The target is a bacterial DUF2283 domain-containing protein.

Target sequence: MKIEYDKEADALYIQLKEVRVFDNIDIEDGVTIDVDEKGHIIGIEILDATKKLSRESLSNIIIENLPIEKVETVTI

Starting antibody Fv, numbered sequentially along each chain: VH: QVQLVQSGAEVKKPGASVKVSCKASGYTFTFYFINWVRQAPGQGLEWMGDILTNDGLTQYDKKFQGRVTMTRDTSISTAYMELSRLRSDDTAVYYCARTNVEMGGSSGMDVWGQGTTVTVSS VL: DIQMTQSPSFLSASVGDRVTITCRASQGISRRLAWYQQKPEKAPKRLIYAASTLQSGVPSRFSGSGSGTEFTLTISSLQPEDFATYYCQQRRGSYATFGQGTKLEIK

In silico complex, binder last:
């Protein structure tokens, strides 16, 4: 799972699978679910992320009970 | 600096094939997929297809299905487009352009090659 | 199959003018649209992505707006270097399509 934020676009992307986007489902303005050929969710796009989410939600991540083996943080 | 450098101009006869190369530098090649876009003289931009550089998976516009093959060599950060059974209306400038594999299709094509002129004439 | 229709196809304007170019999608594409500028004998250059995000290094007189099916590119005060052809491009899903282009000429 990869989480990326584009500071210029104010866009948050949560990549669930590294596969090509086939189609998408709009949930609300600026929130889109990407799906594969079988209709399975592969990613979540949130535009206007600082407006839609609190500052705390974007700057703080709490992970509970996931069997995490590796975490990498990349600052560009 | 990030750049895509394409192979030189080609002159071909109808029925031949052409293979255009696109060498990437200044970035991690596998973080982007490579699009191929052509432009006939005096015409607009036409998307031909793309290739995921990490695994080599391709998809092509229906217009070119069966005539186009896109490949890459990650060891030299180079993408290729081969168009077979050339016709006079394949005369165009052929561009490679990268797209970030992230951002779910919102990013477009941020860096383009200089273009390769392919002329098909009898 | 998502068709992109630009209007106008040709636009004649003077330095200092405000110009607007419209791009319409045949079905909803959210904000999955980019704008390109192309000068003669040159590769296209991305101006705007995600419908409204200005590419770093592009002058602030360029702006983009829209979501869904209707999108605009605006140049607030036209400069001599802005005379070019402009393309929109969508990638909602697995295939990209370009608009037919808008040629912006000096009056």
């Amino acid at each position: 799972m990869k989480i990326e934020y584009d500071k210029e676009a104010d866009a948050l992307y949560i990549q669930l699978k590294e596969v090509r986007v086939f189609d998408n489902i709009d949930i609300e303005d600026g929130v889109t679910i990407d799906v594969d050929e079988k209709g399975h969710i592969i990613g979540i796009e949130i535009l206007d992320a600082t407006k839609k989410l609190s500052r705390e939600s974007l700057s703080n991540i709490i992970i509970e009970n996931l069997p995490i083996e590796k975490v990498e943080t990349v600052t560009i | 600096q990030v750049q895509l450098v394409q192979s030189g101009a080609e002159v071909k006869k109808p029925g031949a094939s052409v293979k255009v190369s696109c060498k990437a530098s200044g970035y991690t090649f596998t973080f982007y997929f490579i699009n191929w876009v052509r432009q006939a003289p005096g015409q607009g931009l036409e998307w031909m297809g793309d290739i995921l550089t990490n695994d080599g998976l391709t998809q092509y516009d229906k217009k070119f299905q069966g005539r186009v093959t896109m490949t890459r060599d990650t060891s030299i950060s180079t993408a290729y487009m081969e168009l077979s059974r050339l016709r006079s209306d394949d005369t165009a400038v052929y561009y490679c352009a990268r797209t970030n594999v992230e951002m779910g299709g919102s990013s477009g094509m941020d860096v383009w090659g200089q273009g390769t002129t392919v002329t098909v004439s009898s | 199959d998502i068709q992109m229709t630009q209007s106008p196809s040709f636009l004649s304007a003077s330095v200092g003018d405000r110009v607007t170019i419209t791009c319409r999608a045949s079905q909803g594409i959210s904000r999955r649209l980019a704008w390109y500028q192309q000068k003669p004998e040159k590769a296209p250059k991305r101006l705007i992505y995600a419908a409204s995000t200005l590419q770093s290094g592009v002058p602030s007189r360029f702006s983009g707006s829209g979501s869904g099916t209707e999108f605009t590119l605006t140049i607030s005060s036209l400069q001599p270097e802005d005379f070019a052809t402009y393309y929109c491009q969508q990638r909602r899903g697995s295939y990209a399509t370009f608009g037919q282009g808008t040629k912006l000429e000096i009056k």

All structures and binding effects described here are computed, not measured, and may be mistaken.

## Candidate 1: L:Arg92

The edit is L:arginine 92 to histidine, in CDR-L3 (L: and H: mark the antibody's light and heavy chains; target residues have no prefix). The arginine forms a salt bridge with Asp23 and a backbone hydrogen bond to Asn24.

Predicted binding is reduced, so the starting antibody remains the working design. The variant cannot be placed reliably on the target, but a shorter, mostly neutral histidine is probably a poor partner for Asp23.

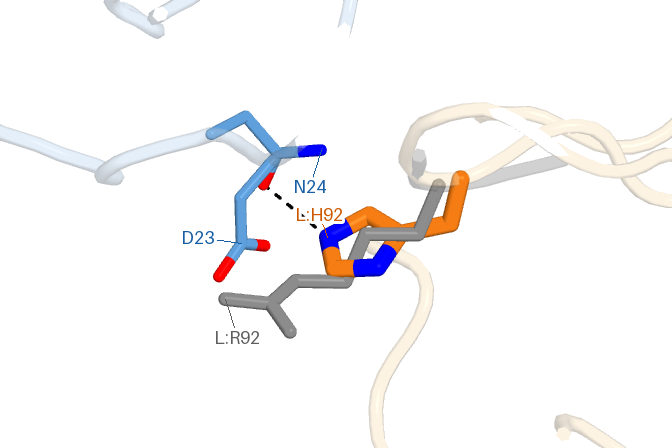
L:Arginine 92 (gray) to histidine (orange), with the target's Asp23 and Asn24 in blue. Throughout, dashed lines are the polar contacts of just the one model drawn; a bond that most other predictions lack is treated as absent in the text.

## Candidate 2: H:Thr58

In CDR-H2, H:threonine 58 to leucine replaces a residue that only grazes Arg20.

This candidate comes out behind in the prediction and is set aside. Its position on the target is uncertain, and the threonine's marginal contact does not explain the loss.

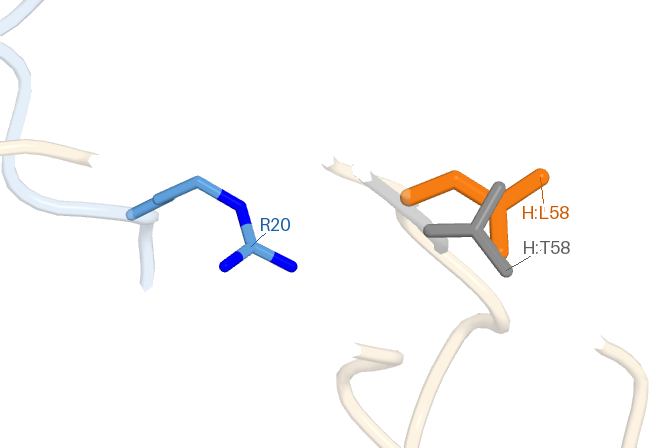
H:Threonine 58 to leucine, with the target's Arg20.

## Candidate 3: H:Glu102

H:Glutamate 102 to arginine reverses a charge in CDR-H3. The glutamate rests against Lys2 in a salt bridge and also lies near the negative Glu4.

Predicted binding is improved, and this becomes the working design. The arginine pairs with Glu4 and lies against Lys2 and Gln15, while L:Ser56 gains a backbone hydrogen bond to Glu8. Relieving the repulsion with Glu4 appears to outweigh placing a positive charge near Lys2.

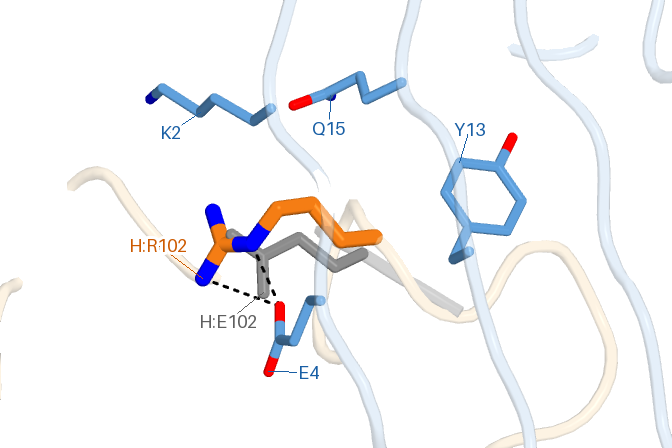
H:Glutamate 102 to arginine, among the target's Lys2, Glu4, Tyr13 and Gln15.

## Candidate 4: H:Val101

The neighboring edit, H:valine 101 to leucine, enlarges a side chain that just brushes Gln15.

Predicted binding is essentially unchanged, and valine stays. Leucine makes the same glancing contact, so its extra carbon seems to find nothing useful to cover.

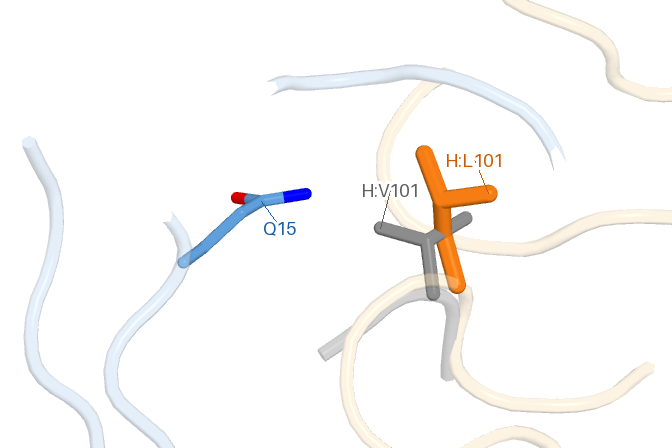
H:Valine 101 to leucine, beside the target's Gln15.

## Candidate 5: H:Leu57

H:Leucine 57 to aspartate puts an acid into CDR-H2, at a residue that has a backbone hydrogen bond to Arg20.

By the model, the candidate is more likely to bind, and the edit joins H:Arg102 in the working design. Aspartate keeps the backbone bond and adds a salt bridge to Arg20; nearby, H:Asn54 gains a hydrogen bond to the backbone of Glu18. The likely benefit is a second negative partner for Arg20, alongside H:Asp50.

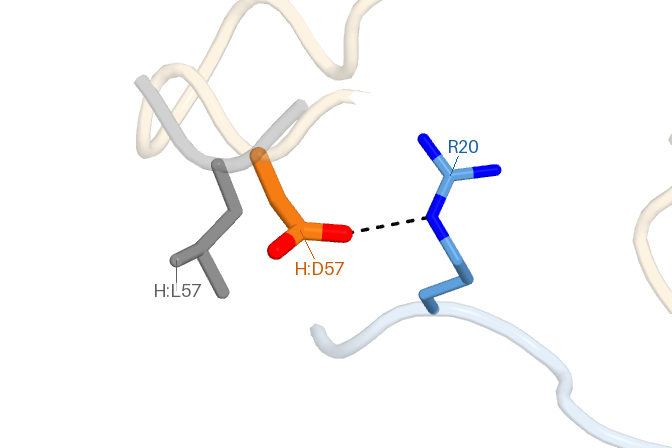
H:Leucine 57 to aspartate, with the target's Arg20.

## Candidate 6: L:Arg92

L:Arginine 92 to tyrosine exchanges the salt-bridge partner of Asp23 for an aromatic residue.

The candidate falls far behind in the prediction and is dropped. Tyrosine lies against Asn24 and Asp26, hydrogen bonding to the latter. L:Arg32 gains salt bridges with Asp34 and Glu45, but H:Arg102 loses its packing against Glu4, Tyr13 and Gln15. Together with the histidine result, this suggests that the charge pair with Asp23 is hard to replace.

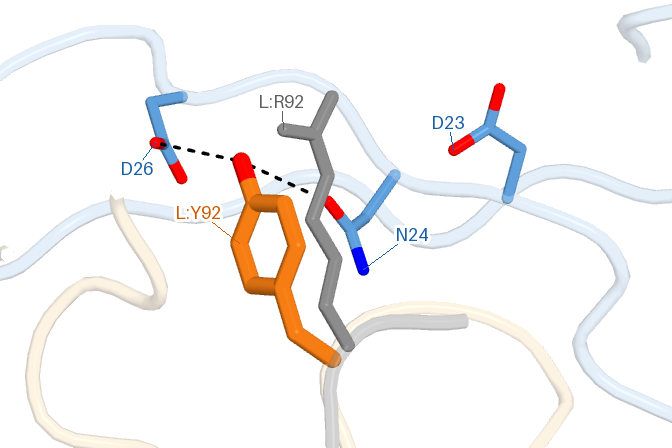
L:Arginine 92 to tyrosine, near the target's Asp23, Asn24 and Asp26.

## Candidate 7: H:Arg102

H:Arginine 102 to serine shortens a side chain that now contacts Tyr13 and Gln15, pairs with Glu4 and sits near Lys2.

The prediction puts the two about level, and the working design keeps arginine. Serine hydrogen bonds to Glu4 and touches Tyr13, while H:Met103 trades contact with Asp6 for Tyr13. Since a neutral residue serves as well, the earlier gain probably owes more to removing glutamate than to adding positive charge.

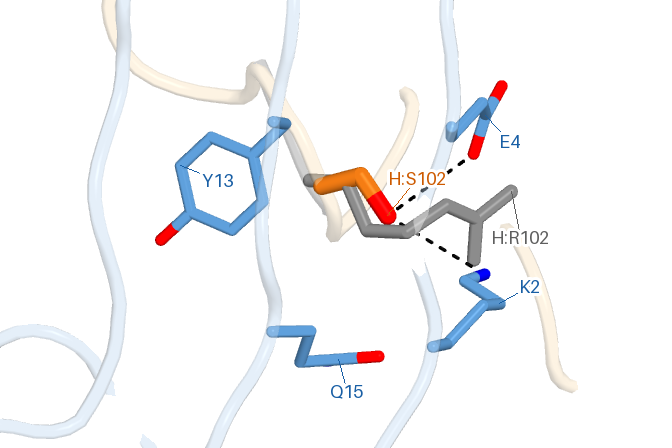
H:Arginine 102 to serine, with the target's Lys2, Glu4, Tyr13 and Gln15.

## Candidate 8: L:Thr53

In CDR-L2, L:threonine 53 to glycine removes a side chain that rests on the target loop residues Glu8 and Ala9.

Predicted binding is greatly reduced, so threonine is retained. Glycine makes no lasting contact, and hydrogen bonds from L:Tyr49 to Asp6, H:Asn100 to Glu4 and H:Asn54 to Glu18 disappear, although others form. Threonine may brace this loop, with a flexible glycine letting the wider interface shift.

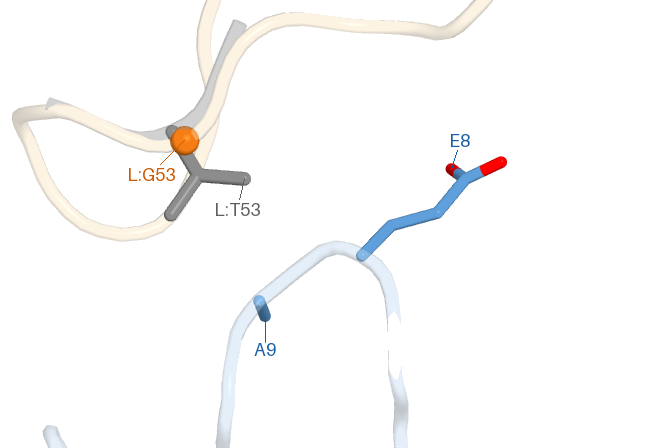
L:Threonine 53 to glycine, beside the target's Glu8 and Ala9.

## Candidate 9: L:Arg31

L:Arginine 31 to lysine swaps one positive residue for another in CDR-L1. The arginine forms salt bridges with Asp29 and Asp48 and leans on Leu47.

The lysine variant is less likely to bind, by the model, and is not kept. It still touches Leu47 but makes neither bridge. Charge alone seems insufficient: spanning these acids probably takes arginine's reach and broad guanidinium group.

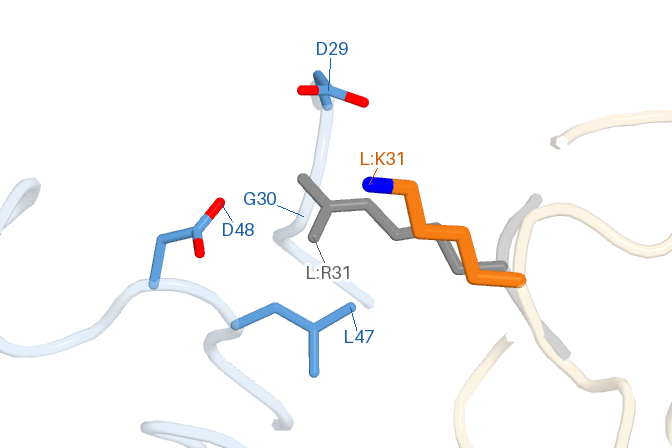
L:Arginine 31 to lysine, with the target's Asp29, Gly30, Leu47 and Asp48.

## Candidate 10: L:Arg32

Next along CDR-L1 comes L:arginine 32 to histidine. In the working design, this arginine lies against Asn24 and pairs with Asp26.

Predicted binding drops sharply, and arginine stays. Histidine retains the Asn24 contact and hydrogen bonds to Glu45, but the Asp26 bridge is gone, as are the hydrogen bonds from H:Asn54 and H:Asn100. This acidic patch apparently favors a long, positive side chain.

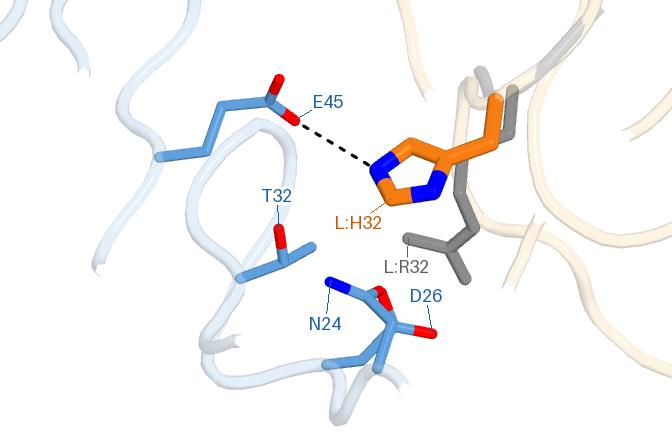
L:Arginine 32 to histidine, among the target's Asn24, Asp26, Thr32 and Glu45.

## Candidate 11: L:Arg31

L:Arginine 31 to methionine places a flexible, uncharged chain where arginine meets Asp29, Asp48 and Leu47.

It trails the working design in the prediction and is discarded. Like lysine, methionine keeps only the Leu47 contact. A new hydrogen bond from L:Arg32 to Thr32 does not appear to make up for the missing salt bridges.

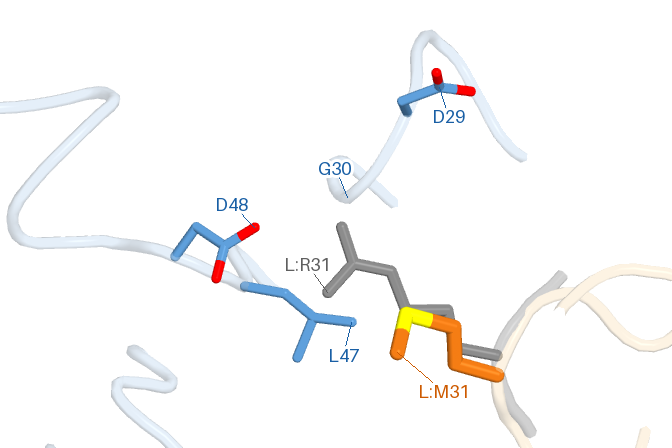
L:Arginine 31 to methionine, near the target's Asp29, Gly30, Leu47 and Asp48.

## Candidate 12: L:Arg91

L:Arginine 91 to lysine alters a CDR-L3 residue that sits near the similarly charged Arg20.

Predicted binding is reduced, and the edit is left out. Lysine remains close to Arg20, while H:Leu52 loses its contact with that residue and H:Asn54 switches from the backbone of Glu18 to its side chain. The unchanged charge cannot explain the result; arginine may help support the surrounding loops.

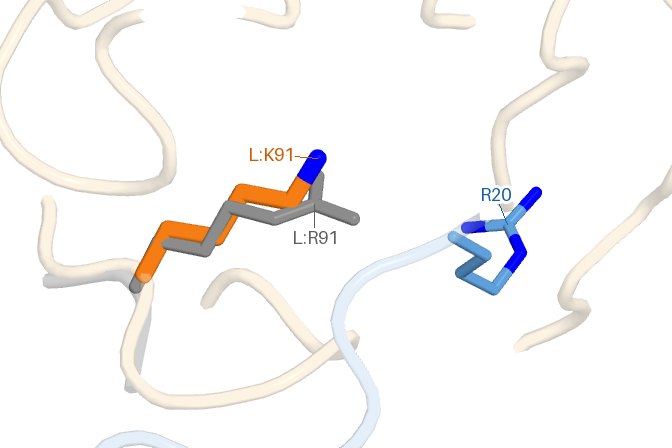
L:Arginine 91 to lysine, beside the target's Arg20.

## Candidate 13: L:Tyr49

L:Tyrosine 49 to arginine is a framework edit. The tyrosine donates or shares hydrogen bonds with Asp6 and Glu8 and rests against Ala9.

By the model, this candidate is much less likely to bind, so tyrosine remains. Arginine forms salt bridges with both acids, yet the Ala9 contact vanishes, along with the H:Asn54 and H:Asn100 hydrogen bonds and the contact between H:Arg102 and Tyr13. The ring's fit probably matters more here than complementary charge.

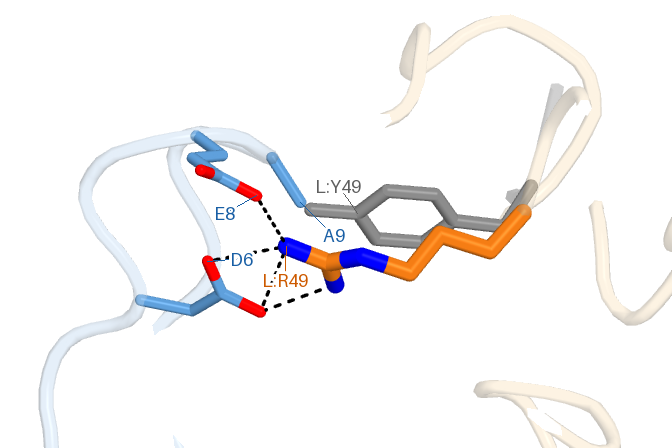
L:Tyrosine 49 to arginine, with the target's Asp6, Glu8 and Ala9.

## Candidate 14: L:Arg31

L:Arginine 31 to tryptophan brings a large ring to the position that touches Leu47 and bridges Asp29 and Asp48.

The prediction places it behind, and the working design stands. Tryptophan covers Glu45 and Leu47 but engages neither aspartate, and H:Asn100 loses its bond to Glu4. Lysine, methionine and tryptophan all preserve contact with Leu47, which points to the lost salt bridges as their shared cost.

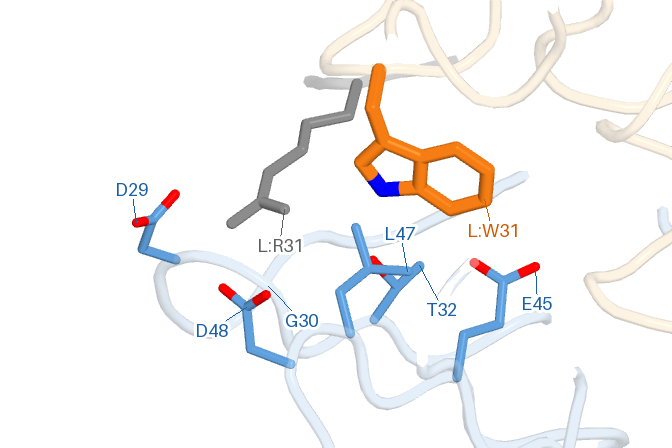
L:Arginine 31 to tryptophan, with target residues including Asp29, Glu45, Leu47 and Asp48.

## Candidate 15: H:Met103

In CDR-H3, H:methionine 103 to phenylalanine replaces a flexible side chain that touches Asp6 and Ala11.

This candidate comes out ahead in the prediction and becomes the working design. Phenylalanine keeps both contacts and extends to Glu4, Leu12, Tyr13 and Glu45, while H:Arg102 gains a hydrogen bond to Gln15. The broad, rigid ring probably covers these target strands more fully than methionine can.

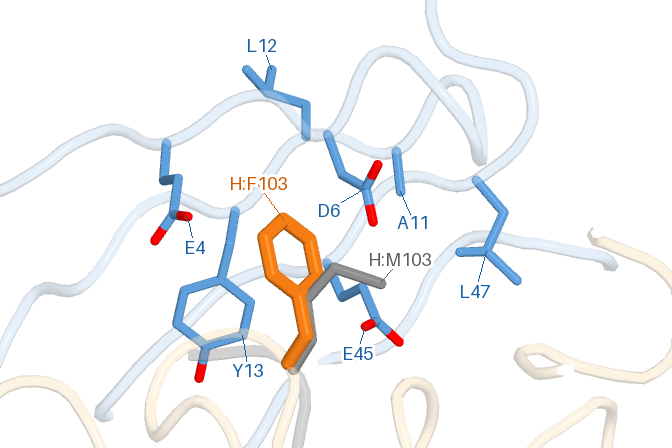
H:Methionine 103 to phenylalanine, with target residues including Glu4, Asp6, Ala11, Leu12, Tyr13 and Glu45.

## The resulting design

The best design overall combines H:glutamate 102 to arginine, H:leucine 57 to aspartate and H:methionine 103 to phenylalanine. Its predicted binding is greatly improved over the start, and its interface is modelled with confidence.

Final sequence: VH: QVQLVQSGAEVKKPGASVKVSCKASGYTFTFYFINWVRQAPGQGLEWMGDILTNDGDTQYDKKFQGRVTMTRDTSISTAYMELSRLRSDDTAVYYCARTNVRFGGSSGMDVWGQGTTVTVSS VL: DIQMTQSPSFLSASVGDRVTITCRASQGISRRLAWYQQKPEKAPKRLIYAASTLQSGVPSRFSGSGSGTEFTLTISSLQPEDFATYYCQQRRGSYATFGQGTKLEIK

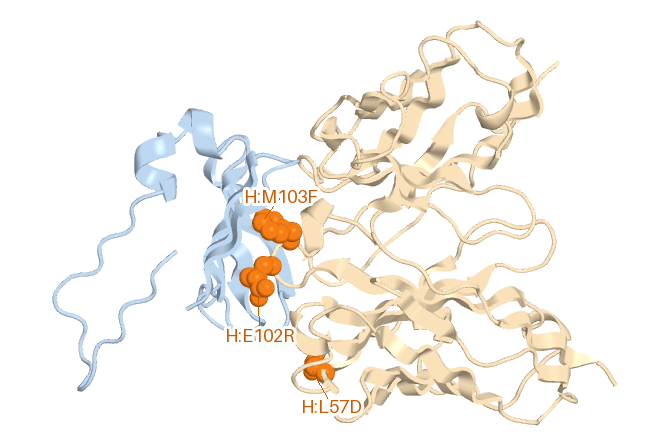
The final complex, with the target pale blue, the antibody pale orange and the changed side chains as orange spheres.

## What the predictions favor

On the light chain, the predictions favor arginines facing the target's acids: L:Arg31 at Asp29 and Asp48, L:Arg32 at Asp26, and L:Arg92 at Asp23. Arginine is also preferred to lysine at L:91, for less clear reasons. Around Glu8 and Ala9, they favor the close fit of L:Tyr49 and L:Thr53.

On the heavy chain, they favor an aspartate at H:57, joining H:Asp50 and H:Leu52 around Arg20, and an aromatic ring at H:103 over the target's strands. H:102 accepts either arginine or serine as a partner for Glu4, while enlarging H:Val101 to leucine brings no predicted gain.

The predictions argue against glutamate beside Glu4, leucine at H:58, glycine at L:53, and replacing the light chain's bridging arginines, even with lysine at L:31. They also disfavor trading L:Tyr49 for arginine, where new salt bridges come at the expense of existing packing and hydrogen bonds.